# Antibody variants against the cellobiose-specific PTS IIB component

The target is the cellobiose-specific IIB component of a PTS system from Clostridiaceae.

Target sequence: MVNILLVCNAGMSTSILVEKMKKAAAEKGIEAKIWALSSVEAKKTKEEVDVVLVAPQLKFAAKDIQNSFKDKPLGVIDMRIYGTIDGVGALEQAVNLIK

Starting antibody Fv, with heavy chain (HC) and light chain (LC) each numbered sequentially: VH: EVQLVESGGGLVQPGGSLRLSCAASGFTIGDYYMNWVRQAPGKGLEWVGEIRSKQLNSTTHYAESVKGRFTISRDDSKNSLYLQMNSLKTEDTAVYYCARLQEGYIVENFEYDTKAPWGQGTTVTVSS VL: DIVMTQTPLSLSVTPGQPASISCKSSQSLLQAAGNNFVNWVLQKPGQSPQRLIYEVSNRDSGVPDRFSGSGSGTDFTLKISRVEAEDVGVYYCMQWLRLDTFGQGTKLEIK

This is the structural model for those sequences.
Amino acid sequence: MVNILLVCNAGMSTSILVEKMKKAAAEKGIEAKIWALSSVEAKKTKEEVDVVLVAPQLKFAAKDIQNSFKDKPLGVIDMRIYGTIDGVGALEQAVNLIK
Amino acid sequence: EVQLVESGGGLVQPGGSLRLSCAASGFTIGDYYMNWVRQAPGKGLEWVGEIRSKQLNSTTHYAESVKGRFTISRDDSKNSLYLQMNSLKTEDTAVYYCARLQEGYIVENFEYDTKAPWGQGTTVTVSS
Amino acid sequence: DIVMTQTPLSLSVTPGQPASISCKSSQSLLQAAGNNFVNWVLQKPGQSPQRLIYEVSNRDSGVPDRFSGSGSGTDFTLKISRVEAEDVGVYYCMQWLRLDTFGQGTKLEIK
Repeated sequence: MVNILLVCNAGMSTSILVEKMKKAAAEKGIEAKIWALSSVEAKKTKEEVDVVLVAPQLKFAAKDIQNSFKDKPLGVIDMRIYGTIDGVGALEQAVNLIK
Repeated sequence: EVQLVESGGGLVQPGGSLRLSCAASGFTIGDYYMNWVRQAPGKGLEWVGEIRSKQLNSTTHYAESVKGRFTISRDDSKNSLYLQMNSLKTEDTAVYYCARLQEGYIVENFEYDTKAPWGQGTTVTVSS
Repeated sequence: DIVMTQTPLSLSVTPGQPASISCKSSQSLLQAAGNNFVNWVLQKPGQSPQRLIYEVSNRDSGVPDRFSGSGSGTDFTLKISRVEAEDVGVYYCMQWLRLDTFGQGTKLEIK
């Protein structure tokens, strides 16, 4: 089970991206929990997290978000992946950050 | 200070090969997309190709005009980018720049870096 | 390839007057998340290119506020509210959504 947290400040695009990432994980046989939180919610979460993906709109807050997830891999979602809502690409980026 | 320095340009005959280098300093080259852009004498800028960050599997993409002849690679231990140019044509005569064109990813100290450095360029002349 | 078409290709401007450069893409650059993948690059005489504006309208550090970018979809504009002598050079728009492509460039000169 890989726990993948997306951090974003709301928006339909992120909900769709999470759904597409779940579909991609199922198709690849990857057991994953994938969900999204706002930056405020992410700082308070008690959920187990293996990797954090930050939406490009929050790119300048990435350091602050990292402080809430010490020693966890964190990346800003590639702008092409986020902008086109590429679930396969986003899942691949998350998995590569863990490696 | 973030810098890119190209080298390896020169005169080569059509059909020949040449390898350009780009030394990066002040940032970890594998955390970013890196690009080659060229400018023929008196002409505009032409994108040559990219290598994506390690997070995106370091995949490479090329302009149609150079695909199959040029290869981009990166040596993370030397923090350097390379352009291997084979089967050179007179049309490849240009100044070649390495550059960060896109925004970056999380870098050292977990800060997002938006700098977009370009090197000074290195000149390739393909002539009989 | 996405074609970026700039107009005009050449501008001659009296110092202190405004300038406007248009860039049109052959395909929409507006993506589902609301992003437009357009940058502006300036090459001053005898220098390497430098990015001026990223993501349509965001000025890079050190770029004077007389430069502004706007647009969405297929139509993008760079404006200089008051041209100064240091603004001479060739301005390129570029897209980086699918591969990267530059416009032809717009040469700005002082009258």

All structures and effects on binding described here are computed predictions, not laboratory measurements.

## Threonine in place of LC Gln31

LC Gln31, in CDR-L1, rests against target Gly83 and Thr84. Predicted affinity after a swap to threonine is about the same. The shorter side chain keeps Gly83 but loses Thr84, a contact that seems to matter little. The starting design remains the parent sequence.

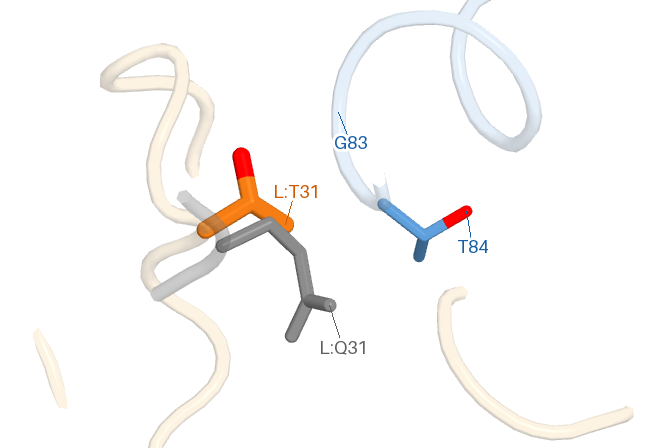
Threonine (orange) in place of LC Gln31 (gray), with target Gly83 and Thr84 (blue). Each close-up shows one of several predicted models, with close polar atoms joined by dashes; the text goes by what most predictions agree on, which may be fewer bonds.

## Leucine in place of LC Gly34

LC Gly34, in the same loop, makes no lasting contact with the target. The prediction is that leucine here strengthens binding.

Leucine lies against target Gln57 and Tyr82, and probably helps by burying surface that glycine cannot cover. Other contacts shift as well: LC Ala33 gives up Tyr82, LC Asn36 meets target Met79, and HC Tyr112 gains a hydrogen bond to target Lys59. This candidate becomes the parent sequence.

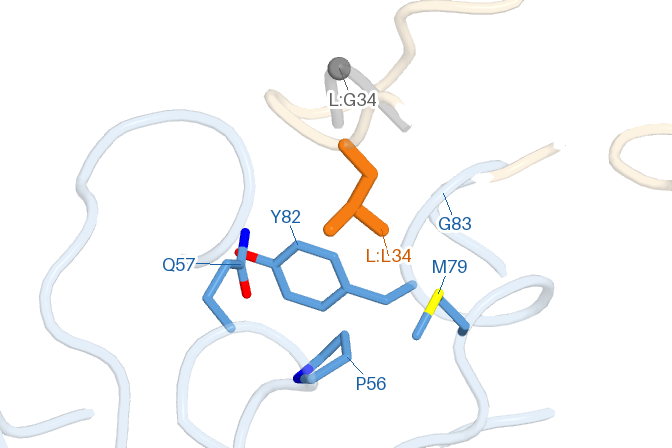
Leucine in place of LC Gly34, with target Pro56, Gln57, Met79, Tyr82 and Gly83.

## Valine in place of LC Ala32, isoleucine in place of LC Leu99

LC Ala32 touches target Tyr82 and Gly83, while LC Leu99, in CDR-L3, grazes target Arg80. In silico, valine and isoleucine at these respective positions should not appreciably alter affinity. Valine also reaches target Ser13 and Ile85, and isoleucine stays peripheral. The wider contact apparently adds little, and neither swap is kept.

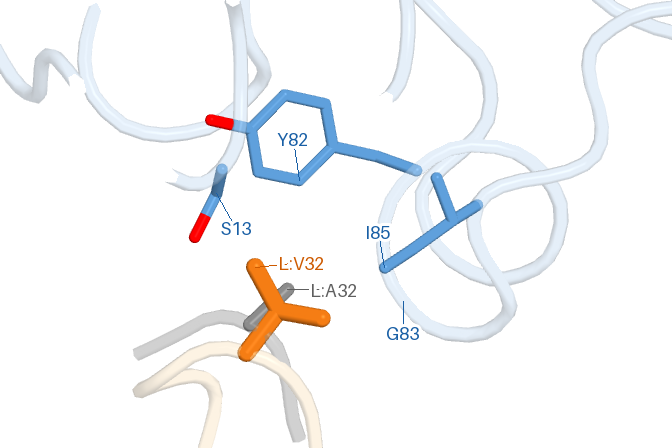
Valine in place of LC Ala32, with target Ser13, Tyr82, Gly83 and Ile85.

## Threonine in place of HC Gln55

HC Gln55, in CDR-H2, hydrogen-bonds to target Gln93, touches Leu97 and makes a backbone hydrogen bond with Asn96. Threonine is predicted to leave binding essentially unchanged. Only the backbone bond survives, suggesting that the glutamine side chain is dispensable. The parent sequence stands.

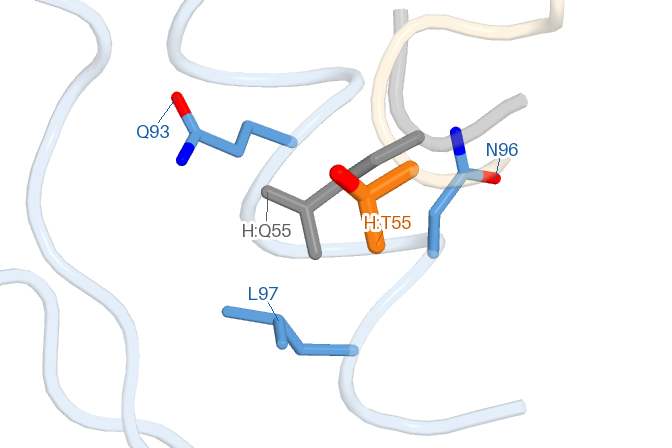
Threonine in place of HC Gln55, with target Gln93, Asn96 and Leu97.

## Glutamate in place of HC Tyr33

HC Tyr33, in CDR-H1, lies against target Asp78 and Arg80 and hydrogen-bonds to the aspartate. Once glutamate is introduced, the modelled interaction persists at similar strength. A new salt bridge to Arg80 plausibly makes up for the lost tyrosine contacts. The swap is not carried forward.

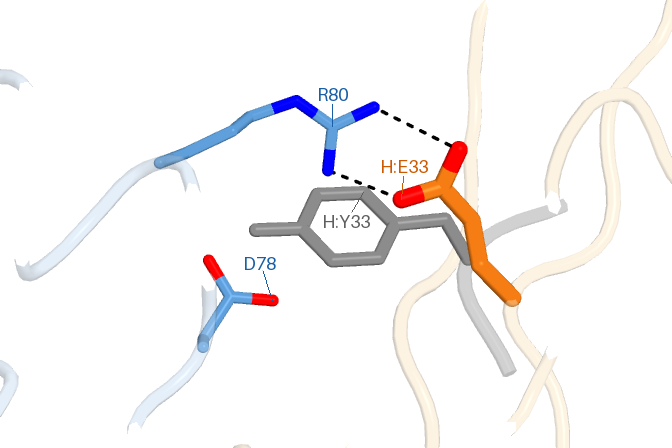
Glutamate in place of HC Tyr33, with target Asp78 and Arg80.

## Tryptophan in place of HC Ile106

HC Ile106, in CDR-H3, sits against target Val76. Tryptophan here is expected to leave affinity much as it is. Its rings cover target Lys59 and Phe60 as well as Val76, so extra packing from this position seems to bring no net benefit. The parent sequence keeps isoleucine.

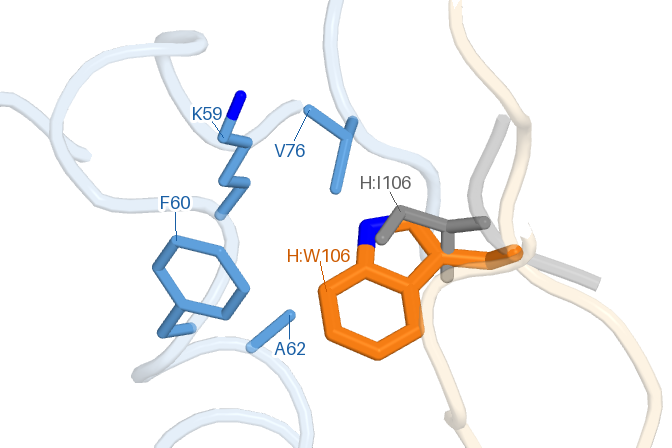
Tryptophan in place of HC Ile106, with target Lys59, Phe60, Ala62 and Val76.

## Phenylalanine in place of LC Glu55

LC Glu55, in CDR-L2, forms a salt bridge with target Lys59. Predicted affinity after a swap to phenylalanine is sharply reduced.

The ring settles on target Met79, which LC Asn36 no longer touches, and HC Asn57 loses its hydrogen bond to target Glu92. A bulky, uncharged group probably suits the surroundings of Lys59 less well than an acid does, and may disturb the fit elsewhere. Glutamate stays.

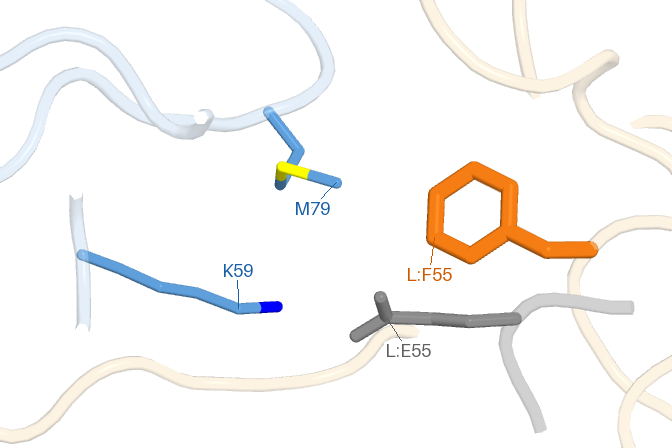
Phenylalanine in place of LC Glu55, with target Lys59 and Met79.

## Glycine in place of HC Phe110

HC Phe110, in CDR-H3, covers Ala62, Lys63 and Gln66 on a target helix and Leu74 on a strand. The prediction is that glycine leaves binding about the same. It merely brushes Lys63, but HC Tyr105 picks up target Ala62 and Val76, which may compensate for the missing ring. The parent sequence is retained.

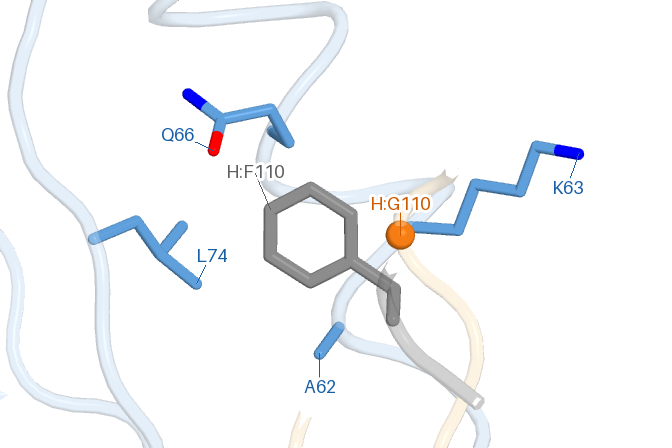
Glycine in place of HC Phe110, with target Ala62, Lys63, Gln66 and Leu74.

## Glycine in place of HC Phe110, threonine in place of LC Asp100

This candidate again replaces the helix-covering HC Phe110 with glycine, and adds threonine in place of LC Asp100, a CDR-L3 salt-bridge partner of target Arg80. In silico, the pair should make little difference to affinity.

Both new residues only skim the target. Since glycine alone is also neutral, this salt bridge appears expendable, perhaps because HC Glu50 also pairs with Arg80. Neither swap is kept.

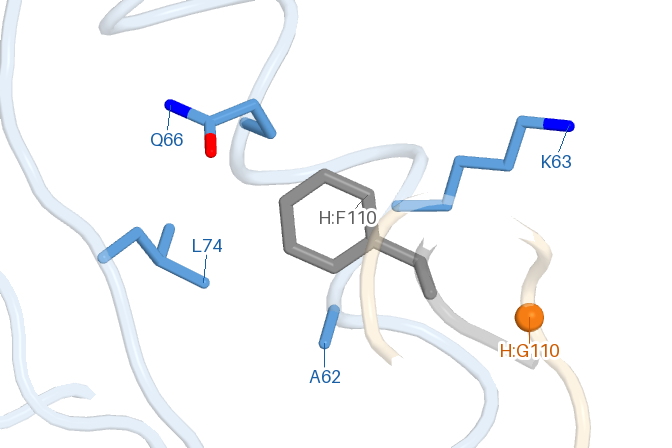
Glycine in place of HC Phe110 in the paired candidate, with target Ala62, Lys63, Gln66 and Leu74.

## Asparagine in place of both HC Glu103 and HC Ile106

In the parent's CDR-H3, HC Glu103 has no stable target partner and HC Ile106 touches target Val76. Asparagine at both positions is predicted to strengthen binding.

Neither asparagine holds a contact. HC Tyr105 now lies against target Lys59 and Val76, LC Glu55 meets Met79, and HC Tyr112 loses its hydrogen bond to Lys59. The loop may sit better, or benefit from shedding a negative charge, but the contacts give no clear explanation and neither swap can be credited alone. Both enter the parent sequence.

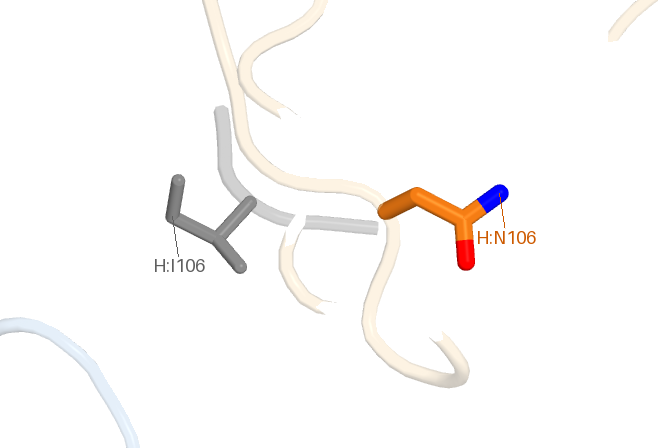
Asparagine in place of HC Ile106, with the previous binder superimposed on the new pose.

## Isoleucine in place of HC Asn106, lysine in place of HC Glu111

Neither HC Asn106 nor HC Glu111 consistently touches the target in this parent. Once isoleucine returns at 106 and lysine is introduced at 111, the modelled interaction strengthens.

The new residues also lack lasting contacts, so direct pairing does not explain the gain. A less negative CDR-H3 is one possible cause, although the two effects are not separated. This candidate becomes the parent sequence.

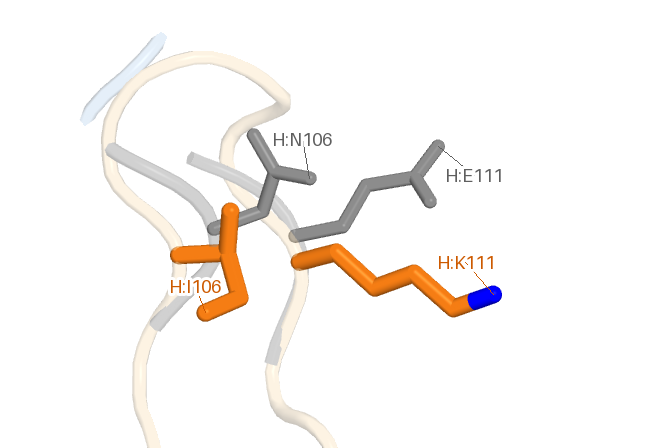
Isoleucine in place of HC Asn106 and lysine in place of HC Glu111.

## Threonine in place of HC Phe110, leucine in place of LC Phe37

HC Phe110 lies along target Ala62, Lys63 and Gln66, and LC Phe37, in CDR-L1, against target Met79 and Arg80. Swapping them for threonine and leucine, respectively, is expected to lower affinity greatly.

Threonine retains only Lys63 and leucine only Met79, while HC Tyr105 loses its hold on target Lys59. Because glycine is tolerated at HC 110 in an earlier parent, suspicion falls on the loss of the LC ring, but threonine or the combination could be responsible. Both phenylalanines stay.

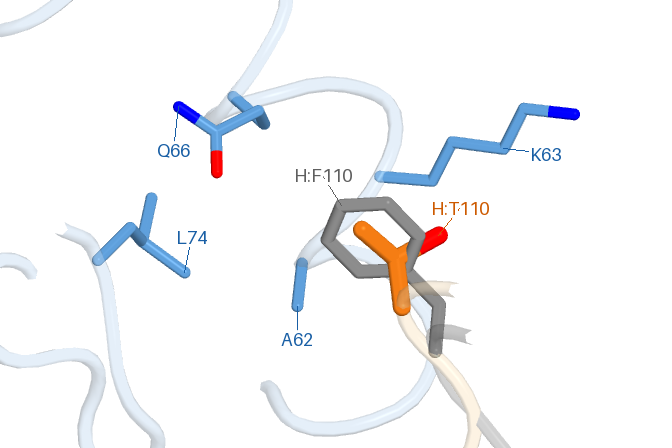
Threonine in place of HC Phe110, with target Ala62, Lys63, Gln66 and Leu74.

## Threonine in place of HC Asn57, aspartate in place of HC Tyr112

HC Asn57, in CDR-H2, hydrogen-bonds to target Glu92 and Asn96, while HC Tyr112, in CDR-H3, rests on target Lys59 and Phe60. Predicted affinity after the swaps to threonine and aspartate is much reduced.

Threonine keeps only the Asn96 bond, aspartate finds no steady partner, and HC Tyr105 loses its hydrogen bond to the Lys59 backbone. Lost aromatic packing, lost hydrogen bonds and added negative charge could each contribute. The parent sequence stands.

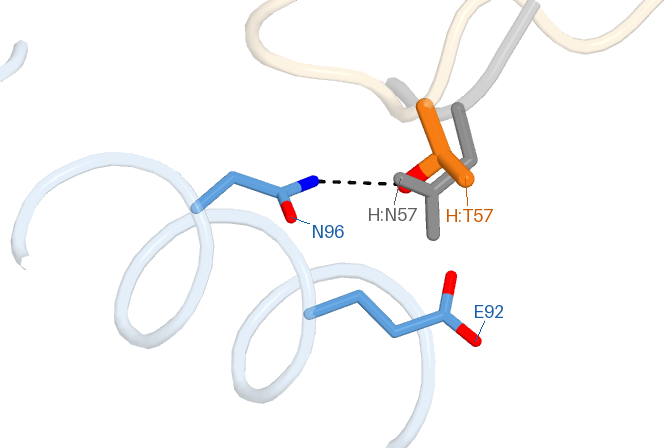
Threonine in place of HC Asn57, with target Glu92 and Asn96.

## Histidine in place of HC Tyr33

HC Tyr33 still hydrogen-bonds to target Asp78 and leans on both Asp78 and Arg80. The prediction is that histidine leaves binding roughly unchanged. It preserves the hydrogen bond without the packing, suggesting, as glutamate does, that a polar link to this patch suffices. The swap is not kept.

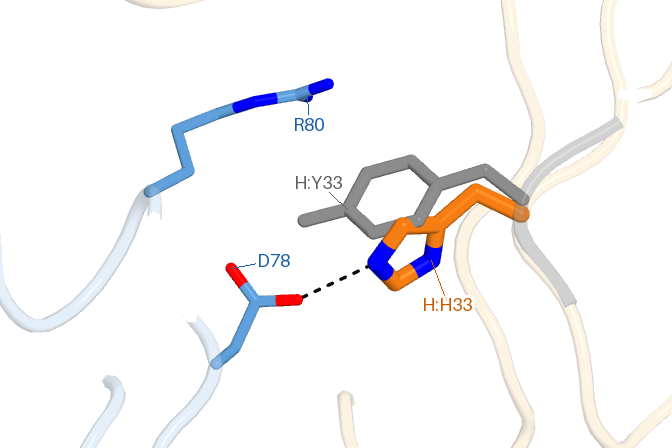
Histidine in place of HC Tyr33, with target Asp78 and Arg80.

## Aspartate in place of HC Gln102, phenylalanine in place of LC Trp96

HC Gln102, in CDR-H3, just reaches target Arg80. LC Trp96, in CDR-L3, touches target Met79 and makes a backbone hydrogen bond with Arg80. In silico, aspartate and phenylalanine at these respective positions should scarcely alter affinity.

Aspartate forms a salt bridge with Arg80 as HC Glu50 loses its own. Phenylalanine keeps the tryptophan's contacts and takes over packing against Arg80 from LC Phe37. The arginine seems simply to trade partners, and neither swap is adopted.

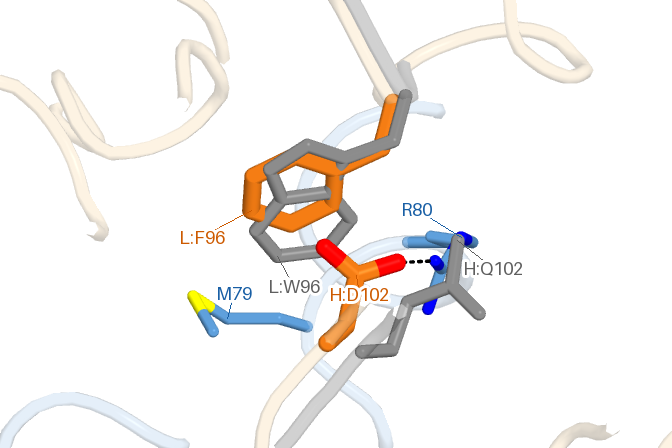
Phenylalanine in place of LC Trp96 and aspartate in place of HC Gln102, with target Met79 and Arg80.

## The resulting design and the target's preferences

The best candidate carries leucine in place of LC Gly34, asparagine in place of HC Glu103 and lysine in place of HC Glu111. It is predicted to bind far better than the starting design, and its interface is modelled with confidence.

Final sequence: VH: EVQLVESGGGLVQPGGSLRLSCAASGFTIGDYYMNWVRQAPGKGLEWVGEIRSKQLNSTTHYAESVKGRFTISRDDSKNSLYLQMNSLKTEDTAVYYCARLQNGYIVENFKYDTKAPWGQGTTVTVSS VL: DIVMTQTPLSLSVTPGQPASISCKSSQSLLQAALNNFVNWVLQKPGQSPQRLIYEVSNRDSGVPDRFSGSGSGTDFTLKISRVEAEDVGVYYCMQWLRLDTFGQGTKLEIK

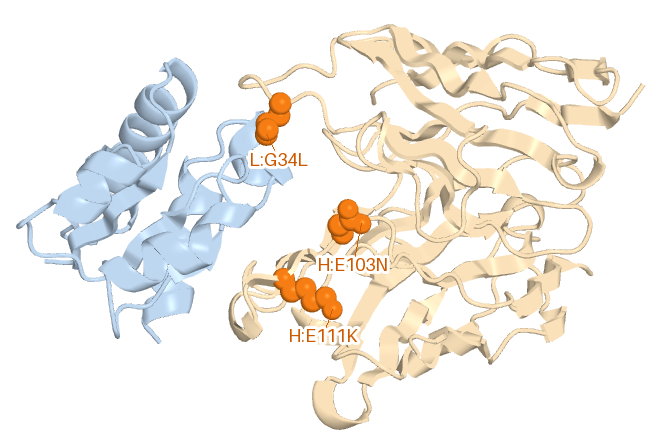
The final complex, with the target pale blue, the binder pale orange and side chains that differ from the start as orange spheres.

The predictions favor a hydrophobic side chain such as leucine at LC 34, against target Gln57 and Tyr82, the only gain traced to a single swap. They also favor keeping glutamate at LC 55, near target Lys59 and Met79. Paired swaps suggest, less certainly, a less acidic CDR-H3, aromatic rings at LC 37 for target Met79 and Arg80 and at HC 112 for target Lys59 and Phe60, and asparagine at HC 57 for target Glu92 and Asn96.

Target Arg80 accepts several arrangements of acidic and aromatic partners, and HC 33 tolerates other polar side chains. Added bulk at LC 32 or HC 106 brings no evident predicted gain. The changes to avoid are phenylalanine at LC 55 and the paired swaps that strip the ring from LC 37 or HC 112.